# Tuning a nanobody against a Treponema VapC family toxin

The starting design is a nanobody that lays its long CDR3 loop across a type II toxin-antitoxin system VapC family toxin from Treponema sp. Every structure and reported effect comes from computational prediction, not measurement.

Target sequence: MNDIISNKTHRIALDTNFLVDLDITVSPRHEKVLSILNDLGKSKSEIFITEDALLEYIHVVTDAKRFPNPFSIKMALERIRYINNHPHFTILHSDQDDFEICMQWIQKYNLGRKRLTDTMMAATYFNNGITELWTANANDFEIFDCFDIKSTV

Starting design: EVQLVESGGGLVQPGGSLRLSCAASGFRFMPRTVIHWVRRAPGKGEELVARISLEDGDTYYADSVKGRFTISADISKNTAYLQMNSLRVEDTAVYYCARGRAIKSKMRTSYYIQHWGQGTLVTVSS

Predicted starting complex, target first:
Amino acid sequence: MNDIISNKTHRIALDTNFLVDLDITVSPRHEKVLSILNDLGKSKSEIFITEDALLEYIHVVTDAKRFPNPFSIKMALERIRYINNHPHFTILHSDQDDFEICMQWIQKYNLGRKRLTDTMMAATYFNNGITELWTANANDFEIFDCFDIKSTV
Amino acid sequence: EVQLVESGGGLVQPGGSLRLSCAASGFRFMPRTVIHWVRRAPGKGEELVARISLEDGDTYYADSVKGRFTISADISKNTAYLQMNSLRVEDTAVYYCARGRAIKSKMRTSYYIQHWGQGTLVTVSS
Repeated sequence: MNDIISNKTHRIALDTNFLVDLDITVSPRHEKVLSILNDLGKSKSEIFITEDALLEYIHVVTDAKRFPNPFSIKMALERIRYINNHPHFTILHSDQDDFEICMQWIQKYNLGRKRLTDTMMAATYFNNGITELWTANANDFEIFDCFDIKSTV
Repeated sequence: EVQLVESGGGLVQPGGSLRLSCAASGFRFMPRTVIHWVRRAPGKGEELVARISLEDGDTYYADSVKGRFTISADISKNTAYLQMNSLRVEDTAVYYCARGRAIKSKMRTSYYIQHWGQGTLVTVSS
């Protein structure tokens, strides 16, 4: 039934670590995520990124404990501005329905404090029907049983 | 529990009219809500008949029903409607109400259906 409404568009969800691996060029996964992004561009894919994923991206790439030469806040925001202006990227905004699903999943799966951002991101993707999810942490999303998980590892 | 309950189907002669209703419960119609009417004729696939975006009132109609069918919503009653005029035998189908969202990317607007009703039968026959 979903096919008769909008079945001709390839919609891709990104986990935060995809963007981190793309921009932190010393990442062991950098070359793989760059290749994946190039392939997605050739297939006219629409790429979605949640607000939560972007906030986590800033947190990670600016962390001096992780990197000797971390991004400045200014550099991270310039990167987000580039994404916001890119024709194939869409920042996905969460609403009340998405948050309700997130809370239900936290309770249902007894998720702890370290899983809150992941779960909000996942609920937002799910409630918008964007279920092909690219991540380095496939195990974290299998529990929701609603994603076609693509590993970057 | 989210439910969409269609009503108003039945037997009608060609040239007649029917008004279908879709009563929603377990959620409220909101600006981002999109309501679809989809039909399935005997031995045929599904056809999108009409769609209304509650945010701006924008509508879509299949060419096969344009000018004869009108989709509407009453947010205060949490109910959507399909007014079907000048009915033809080929309009015979099970009609489903569906609730969804518009997904607006920079490339296009697409739609995702979140919930389906159980359907109501419309038979157009002499």

Numbering is sequential along each chain, and residues belong to the binder unless marked as the target's.

Arg32 in CDR1 and Arg99 and Arg101 in CDR3 form salt bridges with an acidic patch, target Asp95, Asp97 and Asp98. Further along CDR3, Ile103 rests on target Phe48, Lys106 hydrogen-bonds to the target backbone around His86, and Gln114 hydrogen-bonds to target Asn127. His36 and the framework residues Glu46, Leu48 and Trp116 cover the target's N-terminus.

Each trial mutates the parent sequence, the best design so far, and is compared with it.

## Trial 1: Arg32Gln + Lys106Asn + Ser110Pro

What happens when two positive side chains become amides and a proline enters CDR3?

Result: The combination is predicted to be very damaging. In the parent sequence, Arg32 pairs with target Asp95, Lys106 bonds to the target backbone, and Ser110 hydrogen-bonds to target Arg11. The variant cannot be placed reliably, and no single mutation can be blamed.

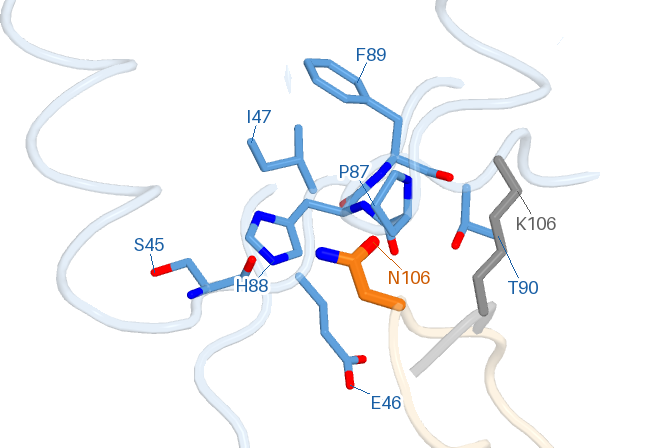
Lys106Asn is overlaid on the parent pose near target Pro87, His88 and Phe89, with the old side chain gray, the new one orange and target residues blue. The close-ups each come from a single predicted structure, whose polar contacts are dashed; the discussion ignores those that don't recur across predictions.

## Trial 2: Tyr112His

How does a smaller aromatic ring fare at this CDR3 position?

Result: It is predicted to strengthen binding, and Tyr112His joins the parent sequence. Histidine lies against target Asn128 and Gly129, as tyrosine does. Ile103 gains contact with target Asn128, while Arg108 loses its hydrogen bond to target Thr9. The smaller ring may let the loop settle more closely around target Asn128.

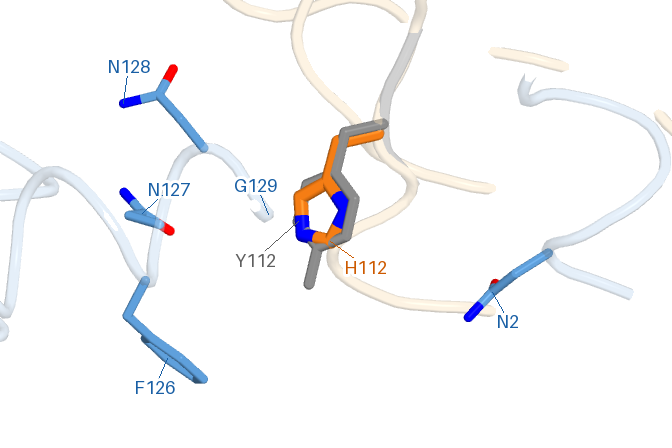
Tyr112His is shown beside target Asn127, Asn128 and Gly129.

## Trial 3: Tyr111Lys + His112Gln + Ile113His

What follows when three consecutive CDR3 residues become more polar?

Result: Binding is predicted to weaken greatly. Beforehand, Tyr111 grazes target Ile5 and Ser6, His112 meets target Asn128 and Gly129, and Ile113 sits against target Ile5. No dependable pose emerges afterward. Losing nonpolar cover for target Ile5 is one possible cause.

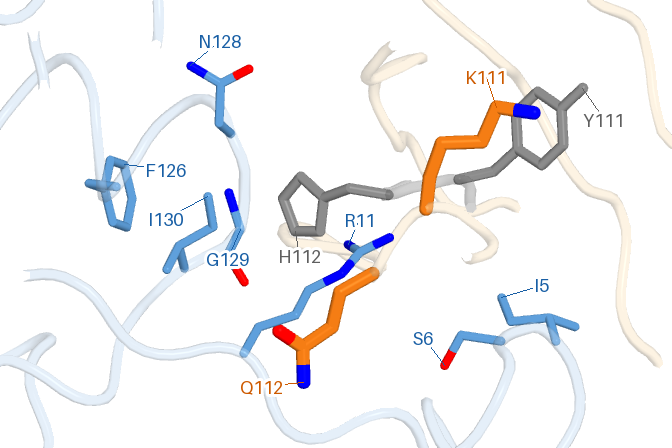
His112Gln and Tyr111Lys appear with target Ile5, Ser6, Asn128 and Gly129.

## Trial 4: Arg99Asn + Arg101Asn + Gln114Tyr

What is the effect of neutralizing two CDR3 arginines while replacing a glutamine with tyrosine?

Result: The set is predicted to be very harmful. In the parent sequence, Arg99 pairs with target Asp97, Arg101 pairs with target Asp95 and Asp98, and Gln114 bonds to target Asn127. The variant's placement is uncertain, but asparagines are short and uncharged, so they probably serve the acidic patch poorly.

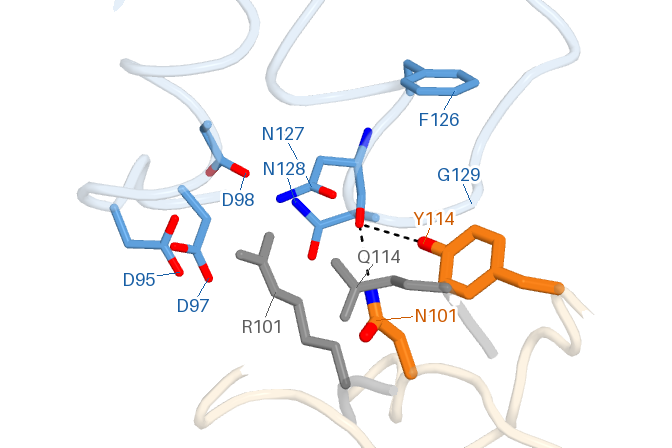
Arg101Asn and Gln114Tyr are drawn with target Asp95, Asp97, Asp98 and Asn127.

## Trial 5: Arg108Gly

Does removing this CDR3 side chain matter?

Result: The mutation is predicted to be tolerated, with no real change, and the parent sequence stays. Glycine gives up a salt bridge to target Glu46 and packing against target Thr9, while Ser105 trades contact with target Phe48 for target Thr90. The salt bridge apparently adds little, as is common where water competes for the charges.

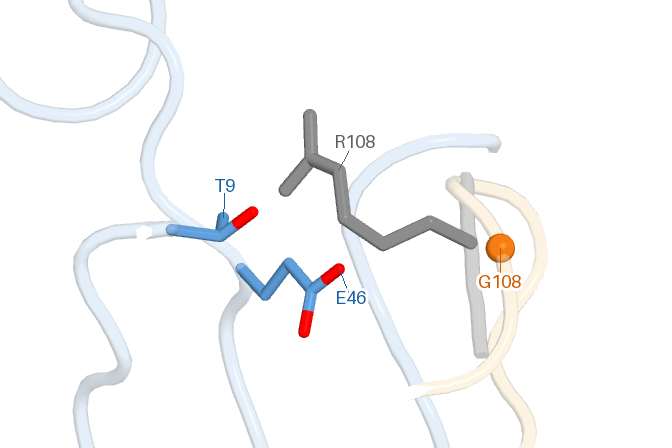
Arg108Gly is shown with target Thr9 and Glu46.

## Trial 6: Met107Asp + Arg108Thr + Ser110Val

How does CDR3 respond to an acid and two branched side chains?

Result: Together they are predicted to diminish binding sharply. Met107 nestles against target Lys44, Glu46 and His88, whereas Asp107 only brushes target Pro87 and His88. Thr108 hydrogen-bonds to target Glu46 in place of the salt bridge, and Val110 touches target Asn7 and Arg11 without serine's hydrogen bond. A negative charge near target Glu46 may contribute, though it is not tested alone.

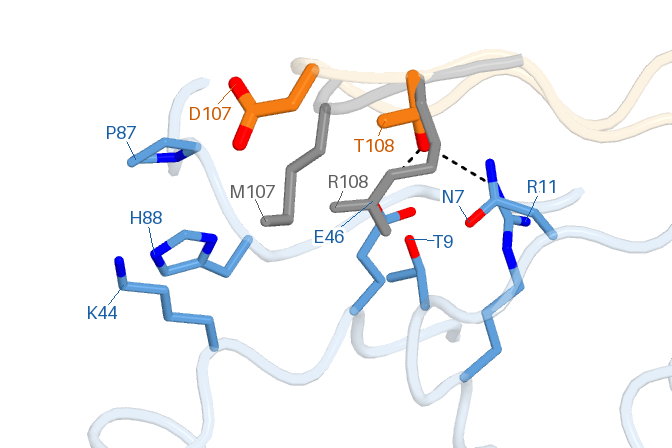
Met107Asp and Arg108Thr appear among target Thr9, Lys44, Glu46 and His88.

## Trial 7: Ile103Trp

What does a much larger hydrophobic residue do in mid-CDR3?

Result: Tryptophan is predicted to be severely damaging. Isoleucine fits against target Phe48 and Asn128, but the variant finds no convincing binding position. The space probably cannot hold a bulky double ring.

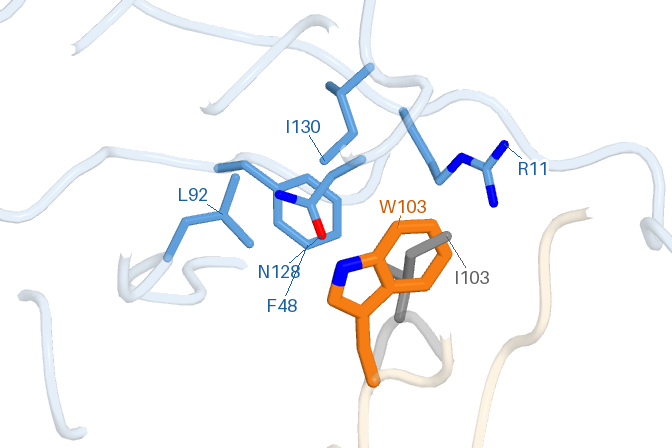
Ile103Trp is overlaid on the parent pose near target Phe48, Leu92 and Asn128.

## Trial 8: Met107Leu

What if this CDR3 methionine becomes a branched residue of similar size?

Result: The swap is predicted to be harmless but brings no clear gain, so it is not kept. Leucine retains contact with target Glu46 and His88 and loses target Lys44. Nonpolar packing against the first two seems sufficient.

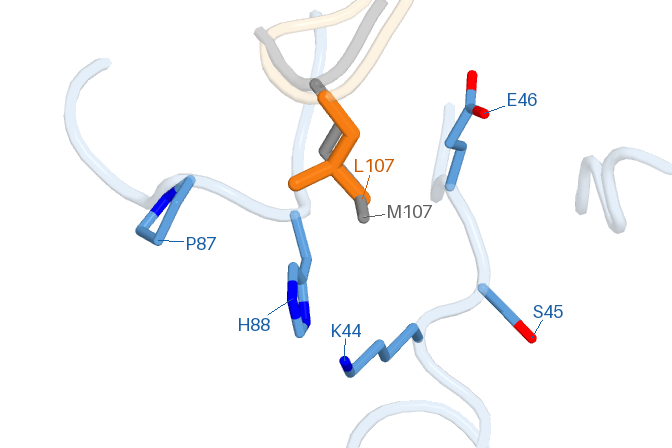
Met107Leu is shown with target Lys44, Glu46 and His88.

## Trial 9: Lys104Gln

How much does the charge of this CDR3 lysine count?

Result: Its loss is predicted to be tolerated, leaving binding about level and the parent sequence unchanged. Both side chains only skim target Thr90, which suggests the charge has no important partner.

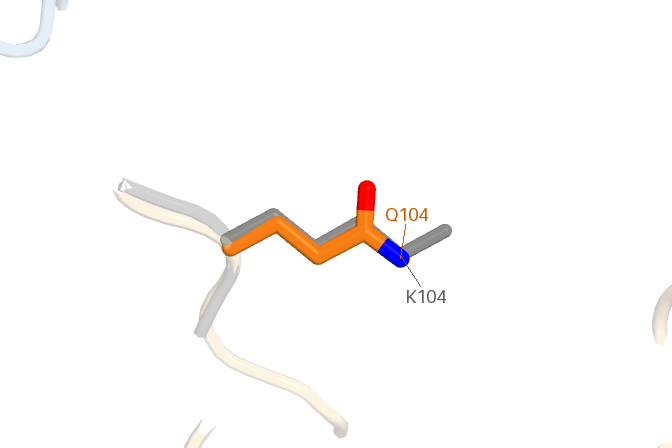
Lys104Gln is shown with no target residue close enough to draw.

## Trial 10: Asp58Ala

What comes of trimming an acidic CDR2 residue to alanine?

Result: The mutation is predicted to be neutral and is not carried forward. Neither residue makes lasting contact with the target, consistent with a position outside the interface.

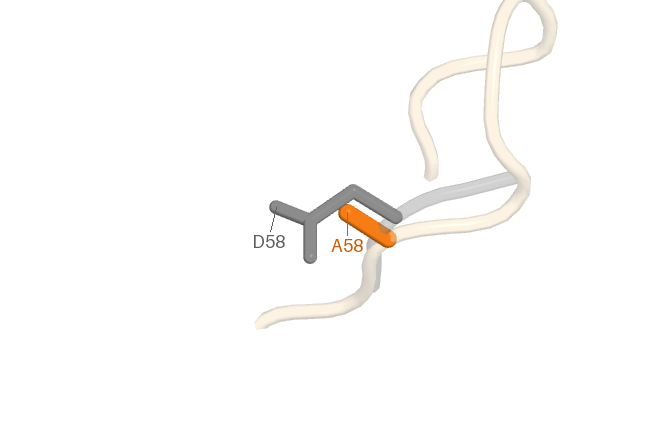
Asp58Ala appears without any nearby target residue.

## Trial 11: Lys106Phe

What happens when an aromatic ring replaces this CDR3 lysine?

Result: It is predicted to weaken binding greatly. Lysine hydrogen-bonds to the backbone of target Asn84, His86 and Phe89, whereas phenylalanine merely leans on target Pro87. Ser105 and Met107 also lose packing. Lysine's ammonium group likely suits the carbonyl oxygens exposed at the end of a target helix, to which a phenyl ring cannot donate such bonds.

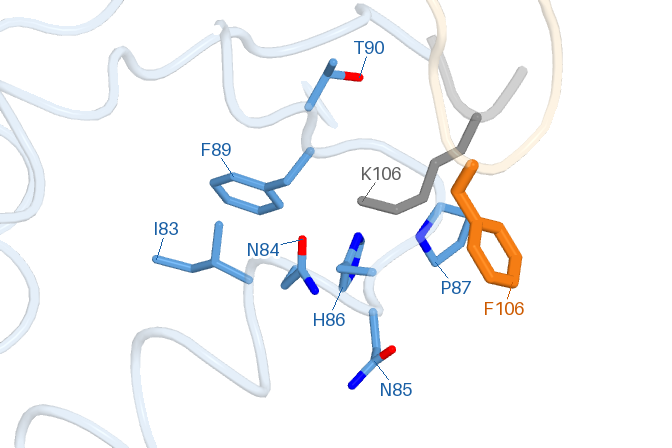
Lys106Phe is drawn with target Asn84, His86, Pro87 and Phe89.

## Trial 12: Thr33Tyr

How does a longer hydroxyl-bearing side chain fare in CDR1?

Result: Tyrosine is predicted to be advantageous and enters the parent sequence. Threonine has no stable contact, but tyrosine both packs against and hydrogen-bonds to target Asp97. Arg32 gains a salt bridge to that aspartate and loses a hydrogen bond to target Asn128, while Arg99 loses its own bridge. The added reach seems to outweigh those losses.

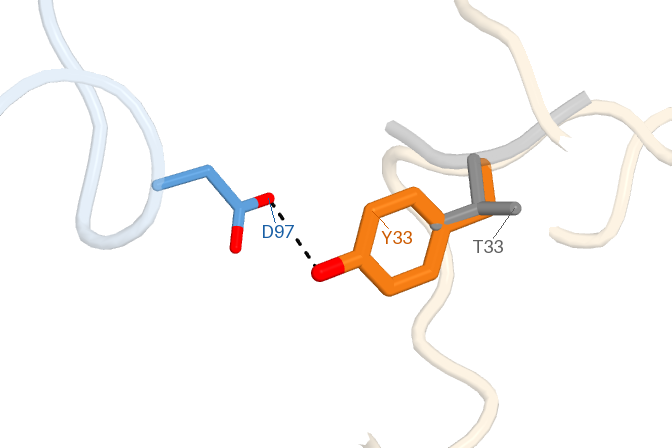
Thr33Tyr is shown beside target Asp97.

## Trial 13: Arg108Gly

With Tyr33 in place, what does glycine at position 108 do?

Result: It is again predicted to be harmless, without enough benefit to be kept. The salt bridge to target Glu46 dwindles to a glancing touch, and contact with target Thr9 disappears. New packing of Ser105 against target Thr90 and Lys106 against target Asn85 may compensate.

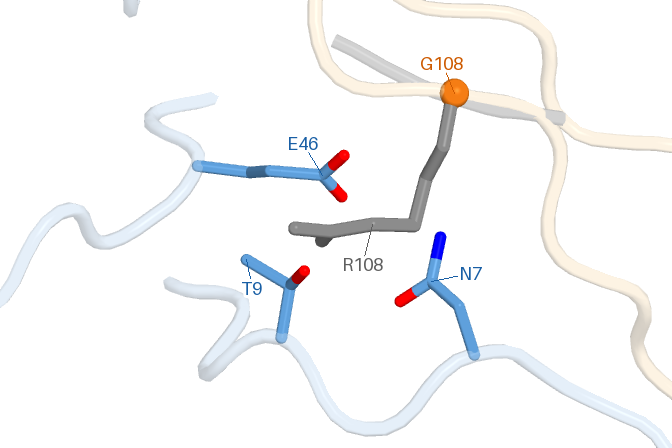
Arg108Gly appears with target Asn7, Thr9 and Glu46.

## Trial 14: Tyr33Ile + Val34Thr + Gln114Asn

What follows from two CDR1 mutations combined with a shorter amide in CDR3?

Result: The trio is predicted to be highly harmful. Ile33 loses tyrosine's hold on target Asp97, and Arg32's bridge to that residue goes too. Asn114 scarcely reaches target Asn127, to which glutamine hydrogen-bonds. Position 34 has no steady contact either way. Lost reach and hydrogen bonding are plausible causes, but the mutations' shares cannot be separated.

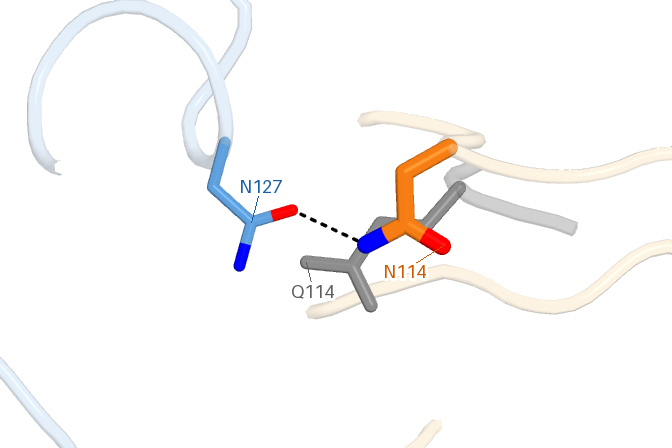
Gln114Asn is shown next to target Asn127.

## Trial 15: Arg101Ser

What if this CDR3 arginine alone becomes small and neutral?

Result: Serine is predicted to diminish binding. Arginine forms salt bridges with target Asp95 and Asp98 and hydrogen-bonds to target Asn128, while serine just grazes target Asn127. Gln114 also loses a hydrogen bond to target Asn127. Added framework contact with target Met1 does not make up the difference, so length and positive charge probably matter here.

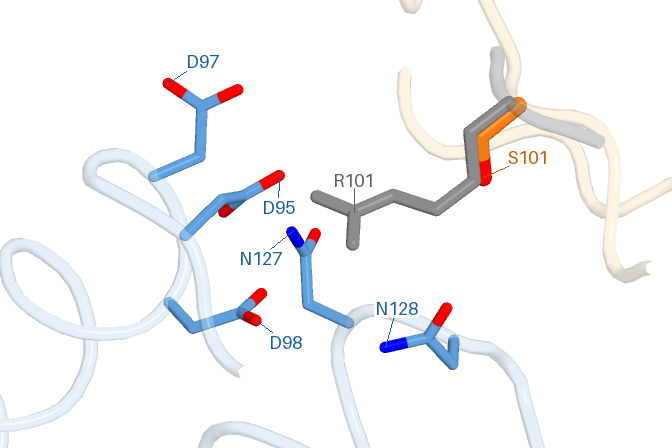
Arg101Ser is drawn with target Asp95, Asp98, Asn127 and Asn128.

## Trial 16: Lys106Tyr + Met107Asp + Ile113Gln

How do an aromatic ring, an acid and an amide fare together in CDR3?

Result: They are predicted to be very damaging. The parent sequence has Lys106 bonded to the target backbone, Met107 against target Lys44, Glu46 and His88, and Ile113 against target Ile5. The variant has no trustworthy pose. Trial 11 suggests that losing lysine could be enough, though the other mutations may contribute.

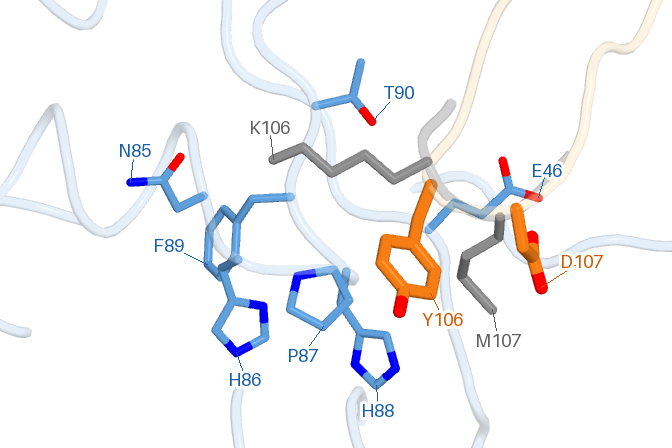
Lys106Tyr and Met107Asp are overlaid on the parent pose near target Glu46, His86, Pro87 and His88.

## Trial 17: Ala102Val + Ile103Val + Met107Leu

What is the effect of three swaps among nonpolar CDR3 residues?

Result: The combination is predicted to boost binding, and all three are kept. Val102, like alanine, makes no steady target contact. Val103 retains target Phe48 and Asn128, and Leu107 retains target Glu46 and His88 while losing target Lys44. These contacts do not explain the gain. Met107Leu alone is neutral in an earlier parent sequence, hinting at a role for the valines or for the combination.

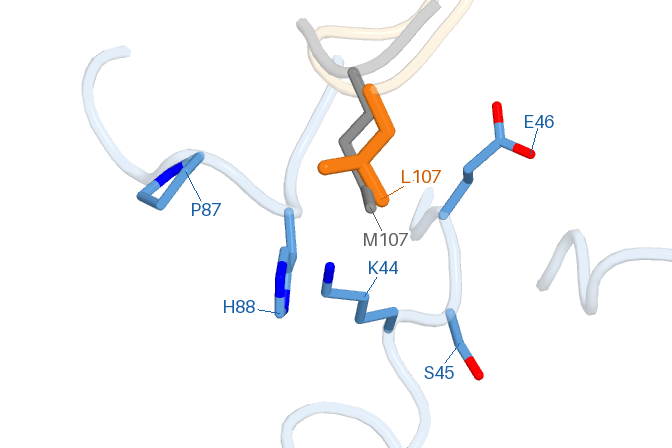
Met107Leu appears beside target Lys44, Glu46 and His88.

## The overall best design

The best design carries Thr33Tyr + Ala102Val + Ile103Val + Met107Leu + Tyr112His. It is predicted to bind far better than the starting design, with a confidently modelled interface.

Final sequence: EVQLVESGGGLVQPGGSLRLSCAASGFRFMPRYVIHWVRRAPGKGEELVARISLEDGDTYYADSVKGRFTISADISKNTAYLQMNSLRVEDTAVYYCARGRVVKSKLRTSYHIQHWGQGTLVTVSS

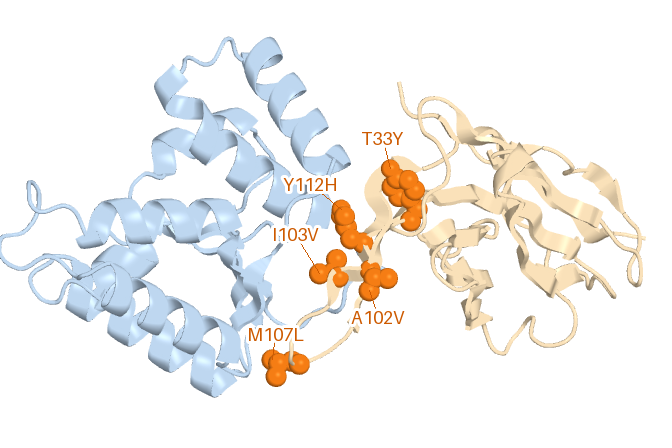
The whole final complex shows the target in pale blue and the binder in pale orange, with side chains that differ from the start as orange spheres.

## What this target wants from a binder

The predictions favor long, positive side chains at two sites: Lys106 for the backbone around target Asn84, His86 and Phe89, and Arg101 for the acidic patch at target Asp95. Tyr33 reinforces that patch at target Asp97, alongside Arg32.

For packing, they favor moderate size: valine or isoleucine at 103 against target Phe48, leucine or methionine at 107 against target His88, and histidine over tyrosine at 112. The hydrogen bonds of Ser110 and Gln114 and the nonpolar cover of target Ile5 look worth keeping, although that evidence comes only from combined mutations. Positions 58, 104 and 108 tolerate the single substitutions tried.

The predictions argue against tryptophan at 103, an aromatic ring at 106 and a short neutral residue at 101. With less certainty, they also disfavor an acid at 107.